# An antibody against an aromatic patch on a DUF2188 protein

The surface this antibody Fv covers is rich in rings: tryptophans, tyrosines, phenylalanines and histidines, contributed by helices, strands and loops. It belongs to our target, a bacterial DUF2188 domain-containing protein. Every structure and binding effect described here is a computational prediction, not a measurement.

Target sequence: MKRADLDTVLTHDGREWVVRADGIEARGADWGELDESLRRALAGSGRYAPGSRVRVFMGFDFETLPRWLRQYHYHYFNRWVEIRV

Starting antibody: VH: DVQLQESGPSLVKPSQTLSLTCSVTGDSVEKGMWSWIRKFPGNRLEYMGFVLVEWFKFYNPSLKSRISITRDTSKNQYYLDLNSVTTEDTATYYCANLHDAYWGQGTLVTVSA VL: DIVLTQSPATLSVTPGNSVSLSCRASQSVYDYLHWYQQKSHESPRLLIKYASTLHSGIPSRFSGSGSGTDFTLSINSVETEDFGMYFCQQDGDHLATFGGGTKLEIK

Predicted starting complex, target first:
């Protein structure tokens, strides 16, 4: 069973994916750009040693979805990613 | 009564782009999880990806930047583009909506010089 | 990728007998496991959804059981129209995957 080192909230604002956690924000037009943006934010935060592996859970905020999208199981929207700082 | 029908070339040369169309009747492509799936010789099935909305698409990592799935709600169609094909892309291609259990009849695409 | 391993690869049966087909997942897919039948020259046909729910229009001789990593499709009193390929499919994450299939053939 996976455990997260960092729990975050994932949304999409119509142009970009956005990830937010306490004091951290990352954005990207796709998941690759989002994940690189998150790596830079974690590195710049001073909270993680260089080279650290951070297991990140990105839980999608269903309140931001149109009702018809909410019929799908949230595992389609949620992401697990490992970031090497 | 919902029907999905694949159309496009049956023969594509290596290095070219495979482009297929799925025409949908009886339901709107504006809402739904619209997918492409292929069956290789030897009966192995591979999920290629889906389009849900313009900002939420998913592609099988094995296909990386070679694949694009798009839709045209005015024509009620959605599309597969697979770039830089090789003979290993020879397969029967299905359009499908797995959540509602809709499948097209499948179209065989052969990649050959 | 979540790997689905189906066994046996081929199952020979005399019509009227009952059979069970196995699907094992490389990690838990909870109950997001579905069963399809595919006959030659046809599209896949959904039989069972969410491990055990019979799809509308499918004969009651088909049933599914299991959860997590171990799943079974059972066919009571196999009929001649049941011969063909059977696939399990999971969608417990973004990437749906399919098992390699079990061929059900006449003995």
């Amino acid at each position: 069973m996976k455990r997260a080192d960092l729990d975050t909230v994932l949304t999409h604002d119509g142009r970009e994916w956005v990830v937010r956690a306490d004091g951290i924000e990352a954005r990207g037009a796709d998941w690759g750009e989002l994940d690189e943006s998150l790596r830079r934010a974690l590195a710049g935060s001073g909270r993680y040693a260089p080279g650290s592996r951070v297991r990140v859970f990105m839980g999608f905020d269903f309140e931001t979805l149109p009702r018809w999208l909410r019929q799908y199981h949230y595992h389609y929207f949620n992401r697990w990613v490992e970031i090497r700082v | 009564d919902v029907q999905l029908q694949e159309s496009g070339p049956s023969l594509v040369k290596p290095s070219q782009t495979l482009s297929l169309t799925c025409s949908v009747t009886g339901d709107s492509v504006e809402k739904g999880m619209w997918s492409w799936i292929r069956k290789f010789p030897g009966n192995r099935l591979e999920y290629m990806g889906f389009v849900l909305v313009e900002w939420f698409k998913f592609y099988n990592p094995s296909l990386k930047s070679r694949i694009s799935i798009t839709r045209d709600t005015s024509k009620n169609q959605y599309y597969l583009d697979l770039n830089s094909v090789t003979t290993e892309d020879t397969a029967t291609y299905y359009c499908a909506n797995l959540h509602d259990a809709y499948w097209g009849q499948g179209t065989l695409v052969t990649v050959s010089a | 990728d979540i790997v689905l391993t189906q066994s046996p690869a081929t199952l020979s049966v005399t019509p009227g007998n009952s059979v069970s087909l196995s699907c094992r997942a490389s990690q838990s897919v909870y109950d997001y496991l579905h069963w399809y039948q595919q006959k030659s020259h046809e599209s896949p046909r959904l039989l069972i959804k969410y491990a055990s729910t019979l799809h509308s229009g499918i004969p009651s001789r088909f049933s599914g059981s299991g959860s997590g990593t171990d799943f079974t499709l059972s066919i009571n009193s196999v009929e001649t129209e049941d011969f063909g390929m059977y696939f399990c499919q999971q969608d417990g994450d973004h990437l749906a995957t399919f098992g390699g299939g079990t061929k059900l053939e006449i003995k």

The prefixes H: and L: mark the antibody's heavy and light chains, each numbered sequentially, and unprefixed residues are the target's. Each variant is compared with the parent, the best design up to that point.

## H:K31E

Q: H:Lys31, in CDR-H1, rests against Trp68. True or false: H:K31E changes predicted binding very little.

A: False; predicted binding deteriorates, and the parent stays. The variant cannot be placed reliably on the target. Lysine's positive charge may suit the electron-rich tryptophan ring better than a carboxylate does.

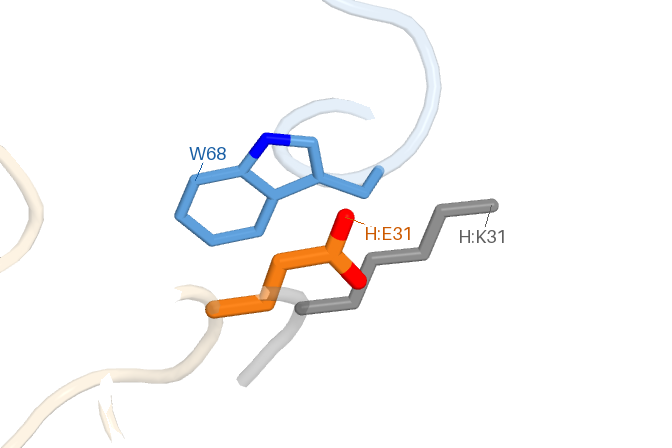
H:K31E beside Trp68, with the old side chain gray, the new one orange and target residues blue. Only one of the repeated predictions is pictured each time, with dashes for its possible hydrogen bonds; the text follows the consensus of the predictions, so the two can differ.

## H:F56S/L:Y32N

Q: H:Phe56, in CDR-H2, touches Trp17, Trp31, Tyr76 and Phe77. L:Tyr32, in CDR-L1, hydrogen-bonds to His73 and lies against it and His75. What consequence does H:F56S/L:Y32N have?

A: Predicted binding becomes much weaker, with no dependable placement. Small polar groups probably cannot fill the space of two rings, though we cannot divide the blame.

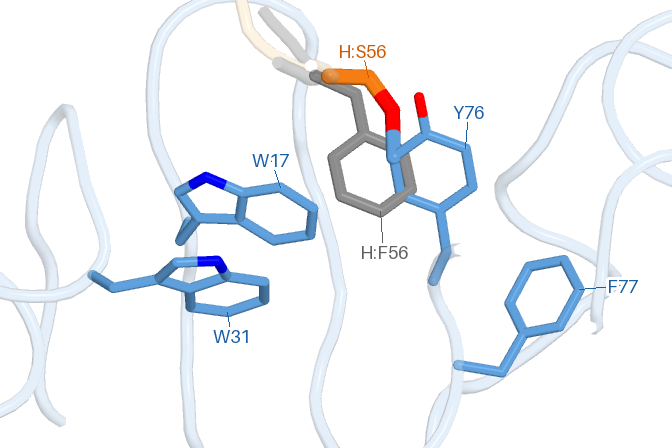
H:F56S with Trp17, Trp31, Tyr76 and Phe77.

## H:G32N/L:Y50K

Q: H:Gly32 grazes Trp68 and Tyr72, while L:Tyr50, in CDR-L2, brushes His73. Is H:G32N/L:Y50K likely to strengthen binding?

A: No, it probably weakens it greatly, and the modelled arrangement is uncertain. Asparagine may crowd the loop, or lysine may be a poor neighbour for His73.

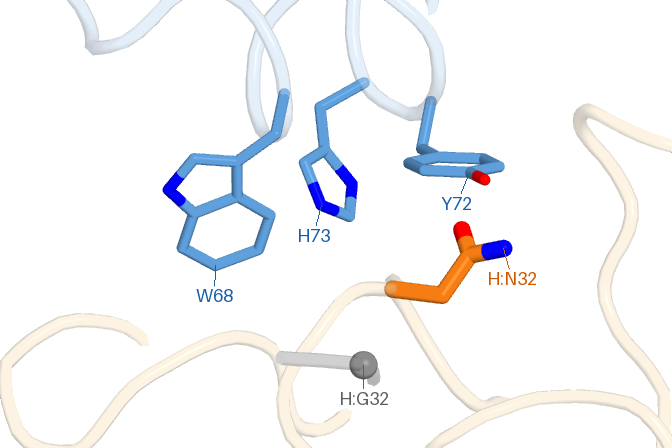
H:G32N near Trp68, Tyr72 and His73.

## H:M33W/H:F56Y

Q: H:Met33 touches Tyr72 and Tyr76 and makes a backbone hydrogen bond to Tyr72. H:Phe56 sits among Trp17, Trp31, Tyr76 and Phe77. Say we engineer in H:M33W/H:F56Y. Gain, loss, or no real change?

A: A predicted gain, and this variant becomes the parent. H:Trp33 gives up the hydrogen bond but reaches Phe77 as well as both tyrosines. H:Tyr56 keeps Trp17, Trp31 and Phe77 and hydrogen-bonds to the Tyr76 backbone.

Elsewhere, L:Tyr32 meets Tyr76 and L:Gly92 gains a backbone hydrogen bond to His75, while H:Leu52 loses Tyr72 and H:Val53 loses Leu69. Both the larger ring and the added hydroxyl could help; this variant cannot separate them.

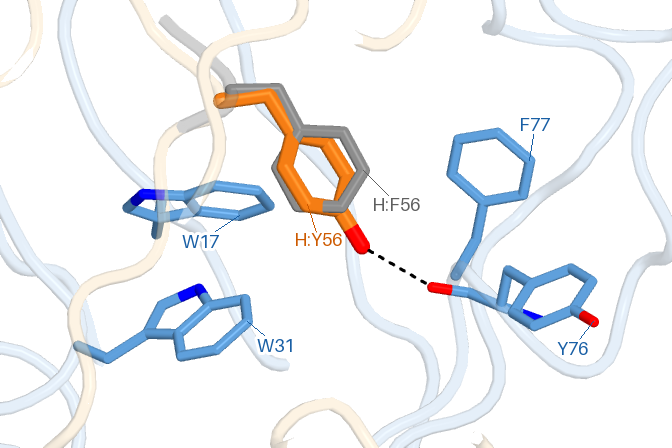
H:F56Y with Trp17, Trp31, Tyr76 and Phe77.

## H:H99A

Q: H:His99, in CDR-H3, lies against Tyr72 and Tyr76. True or false: H:H99A changes predicted binding very little.

A: False; predicted binding deteriorates sharply, and no trustworthy complex emerges. A methyl group probably leaves a gap where the imidazole met both tyrosines.

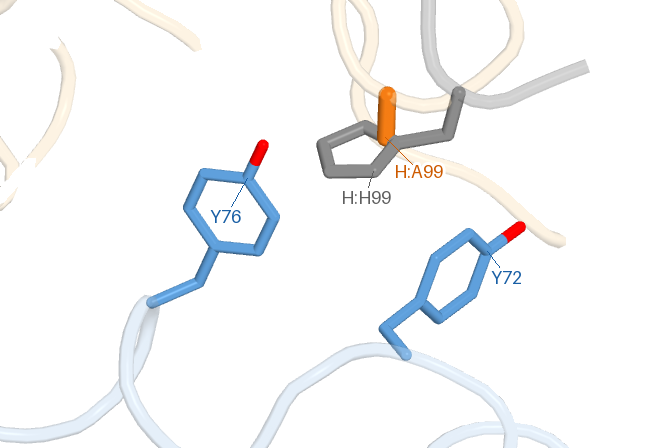
H:H99A beside Tyr72 and Tyr76.

## H:W33N/H:L52M

Q: H:Trp33 contacts Tyr72, Tyr76 and Phe77, and H:Leu52, in CDR-H2, contacts Trp68, Leu69 and Phe77. What does H:W33N/H:L52M do to binding?

A: It is predicted to become much weaker, and the new contacts are unknown. Losing tryptophan's broad face is a plausible cause, but the more flexible methionine may also contribute.

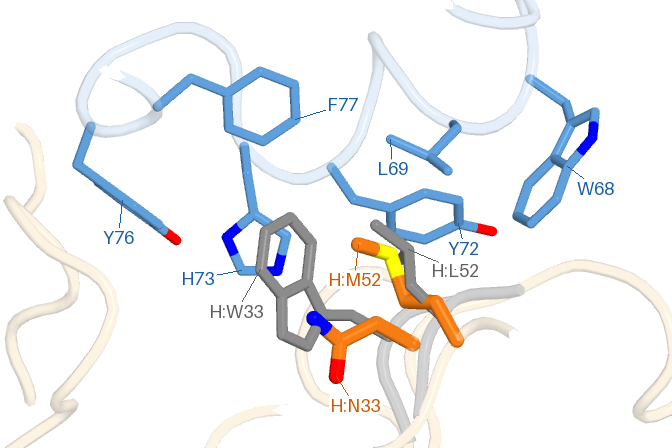
H:W33N/H:L52M with Trp68, Leu69, Tyr72, His73, Tyr76 and Phe77.

## L:Y32H

Q: L:Tyr32 hydrogen-bonds to His73 and touches His73, His75 and Tyr76. Is L:Y32H likely to strengthen binding?

A: No, it probably weakens it. L:His32 still touches both histidines, but its hydrogen bond goes to His75 and it misses Tyr76. L:Tyr50 loses His73, and L:Gly92 loses its bond to His75. The smaller ring seems unable to span this site.

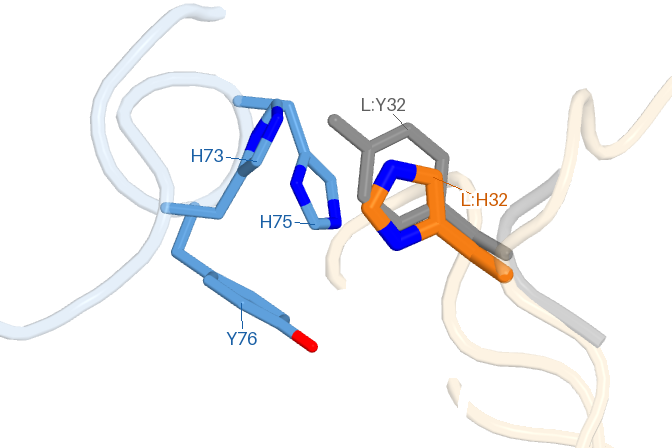
L:Y32H with His73, His75 and Tyr76.

## H:G32S

Q: H:Gly32 makes only glancing contact with Trp68 and Tyr72. Suppose we build H:G32S. Gain, loss, or no real change?

A: A predicted loss. Serine is just as marginal a contact, yet across the interface L:Tyr32 loses Tyr76, L:Tyr50 loses His73 and L:Gly92 loses its bond to His75. Local contacts do not explain this; perhaps glycine permits a loop shape that seats the whole antibody.

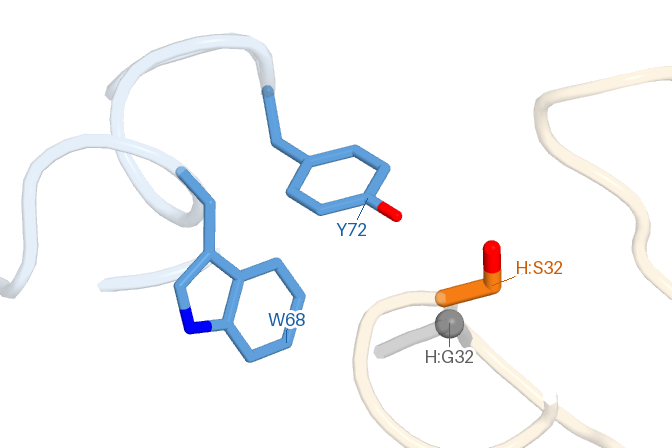
H:G32S near Trp68 and Tyr72.

## H:K31E/H:W33M

Q: H:Lys31 meets Trp68, and H:Trp33 meets Tyr72, Tyr76 and Phe77. True or false: H:K31E/H:W33M changes predicted binding very little.

A: False; predicted binding falls steeply, leaving the placement in doubt. Glutamate was already unfavourable in the starting design, and shrinking H:Trp33 may add to the cost.

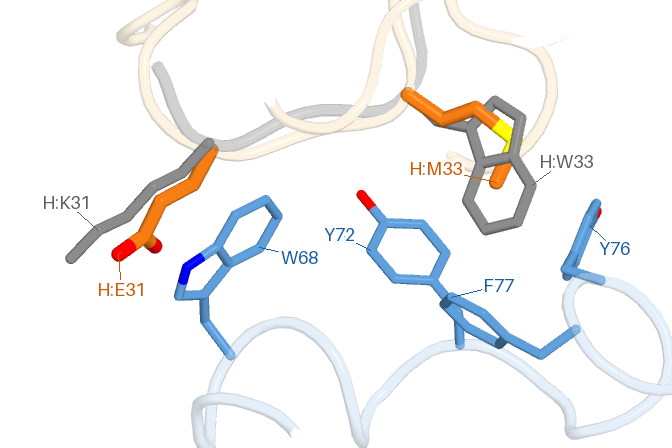
H:K31E/H:W33M with Trp68, Tyr72, Tyr76 and Phe77.

## L:H94L

Q: L:His94, in CDR-L3, touches Trp31 and hydrogen-bonds to the Tyr76 backbone. What consequence does L:H94L have?

A: Predicted binding becomes stronger, giving us a new parent. L:Leu94 keeps the Trp31 contact without the hydrogen bond, and H:Trp55 picks up Leu65. A nonpolar side chain against Trp31 is apparently worth more than that bond, perhaps because it is easier to strip of water.

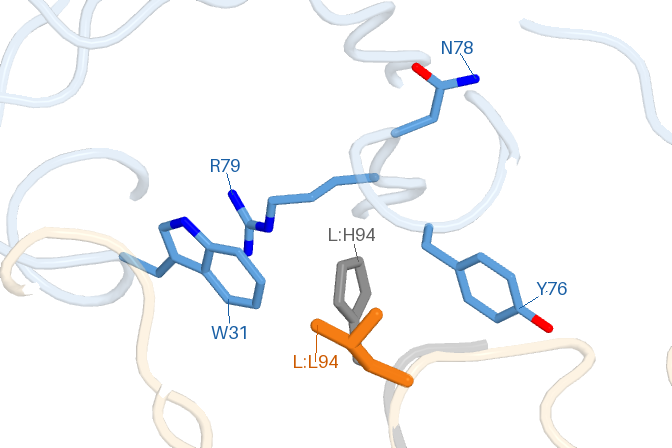
L:H94L with Trp31, Tyr76, Asn78 and Arg79.

## H:K31I

Q: H:Lys31 still lies against Trp68. Is H:K31I likely to strengthen binding?

A: No, it probably weakens it severely, and the complex cannot be modelled with confidence. Hydrophobicity alone seems insufficient here. Isoleucine and glutamate both lack lysine's reach and positive charge, either of which could matter.

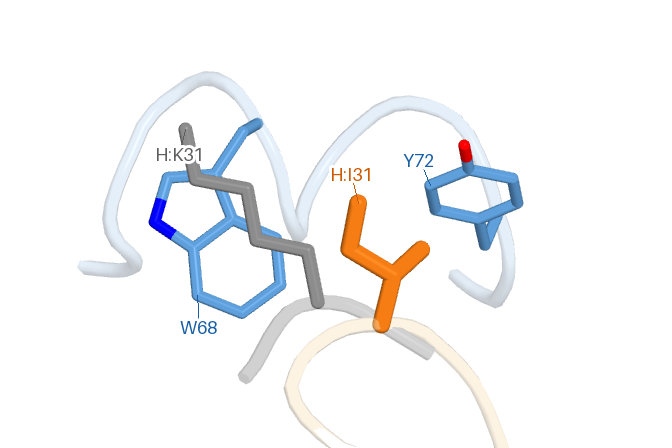
H:K31I near Trp68 and Tyr72.

## L:G92V

Q: L:Gly92, in CDR-L3, makes a backbone hydrogen bond to His75. Say we introduce L:G92V. Gain, loss, or no real change?

A: A large predicted loss. The bond survives, but L:Tyr32 loses Tyr76 and H:Trp55 loses Leu65. The branched side chain may strain the loop or shift the antibody, although the contacts alone hardly account for so large a drop.

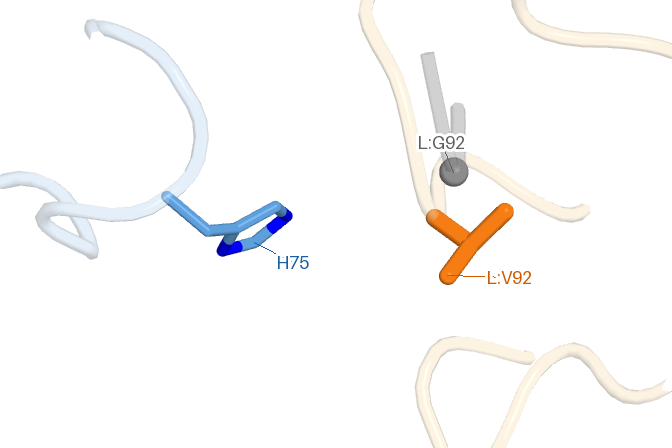
L:G92V beside His75.

## L:L94N

Q: L:Leu94 rests against Trp31. True or false: L:L94N changes predicted binding very little.

A: False; predicted binding deteriorates. L:Asn94 only skims Trp31, and H:Trp55 loses Leu65. Leucine has now outdone both histidine and the similarly sized asparagine, suggesting that nonpolar character is what counts.

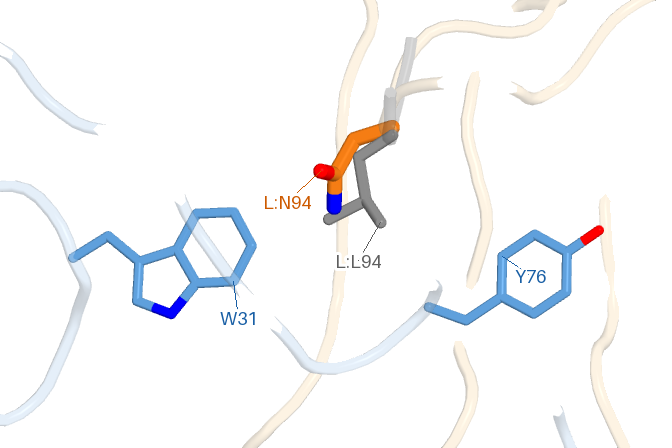
L:L94N with Trp31 and Tyr76.

## H:W55H

Q: H:Trp55, in CDR-H2, contacts His12, Trp17, Phe60 and Leu65. What follows from H:W55H?

A: Predicted binding becomes far weaker, with no reliable orientation. Histidine is probably too small and polar to cover this wide, mostly hydrophobic patch.

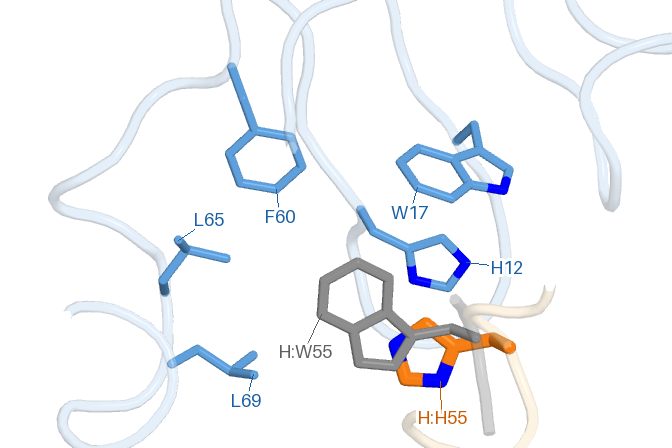
H:W55H laid onto the parent's pose, with His12, Trp17, Phe60, Leu65 and Leu69.

## H:W33M

Q: H:Trp33 lies against Tyr72, Tyr76 and Phe77. Is H:W33M, on its own, likely to strengthen binding?

A: No, it probably weakens it greatly. H:Met33 touches both tyrosines and restores the backbone hydrogen bond to Tyr72, but misses Phe77. H:Phe50 and H:Tyr56 now lean on Tyr76, while H:His99 and L:Tyr32 lose it and H:Trp55 loses Phe60. This isolates the tryptophan's value: its broad ring seems to fill the aromatic cluster and keep neighbouring contacts aligned.

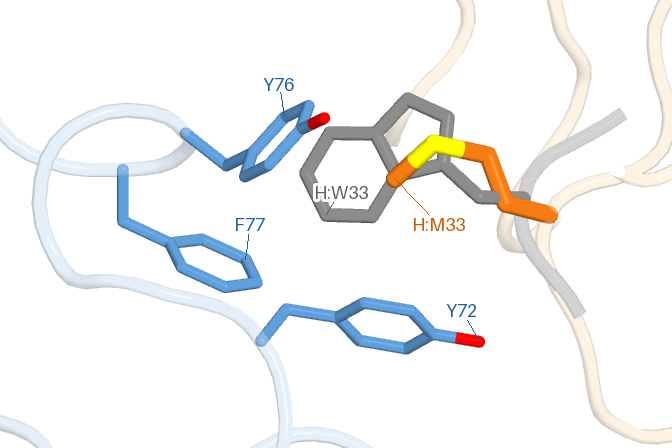
H:W33M with Tyr72, Tyr76 and Phe77.

## The resulting design

The best design carries H:M33W/H:F56Y/L:H94L. It is predicted to bind far better than the start, with moderate confidence in the modelled interface.

Final antibody: VH: DVQLQESGPSLVKPSQTLSLTCSVTGDSVEKGWWSWIRKFPGNRLEYMGFVLVEWYKFYNPSLKSRISITRDTSKNQYYLDLNSVTTEDTATYYCANLHDAYWGQGTLVTVSA VL: DIVLTQSPATLSVTPGNSVSLSCRASQSVYDYLHWYQQKSHESPRLLIKYASTLHSGIPSRFSGSGSGTDFTLSINSVETEDFGMYFCQQDGDLLATFGGGTKLEIK

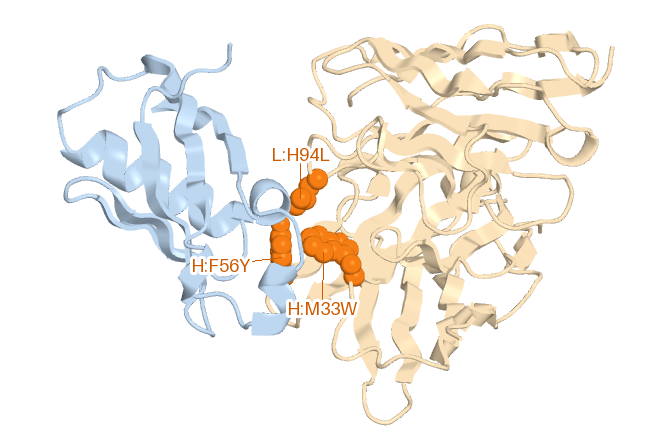
The final complex, with the target pale blue, the antibody pale orange and side chains that differ from the start as orange spheres.

## What this target wants

The predictions favor large rings against the target's aromatic surface: H:Trp33 at Tyr72, Tyr76 and Phe77; H:Trp55 at His12, Trp17, Phe60 and Leu65; H:His99 at Tyr72 and Tyr76; and L:Tyr32 across His73, His75 and Tyr76. Trp31 prefers the nonpolar L:Leu94, whereas beside Trp68, H:Lys31 beats both an acidic and a branched hydrophobic replacement.

H:Tyr56, H:Leu52 and L:Tyr50 also contribute contacts, but those positions were changed only in pairs, so their individual preferences remain open. L:Asp91, which hydrogen-bonds to His75 and Tyr76, is untested.

The predictions argue against shrinking the contact rings, adding side chains at H:Gly32 or L:Gly92, and giving up close nonpolar contact for a hydrogen bond.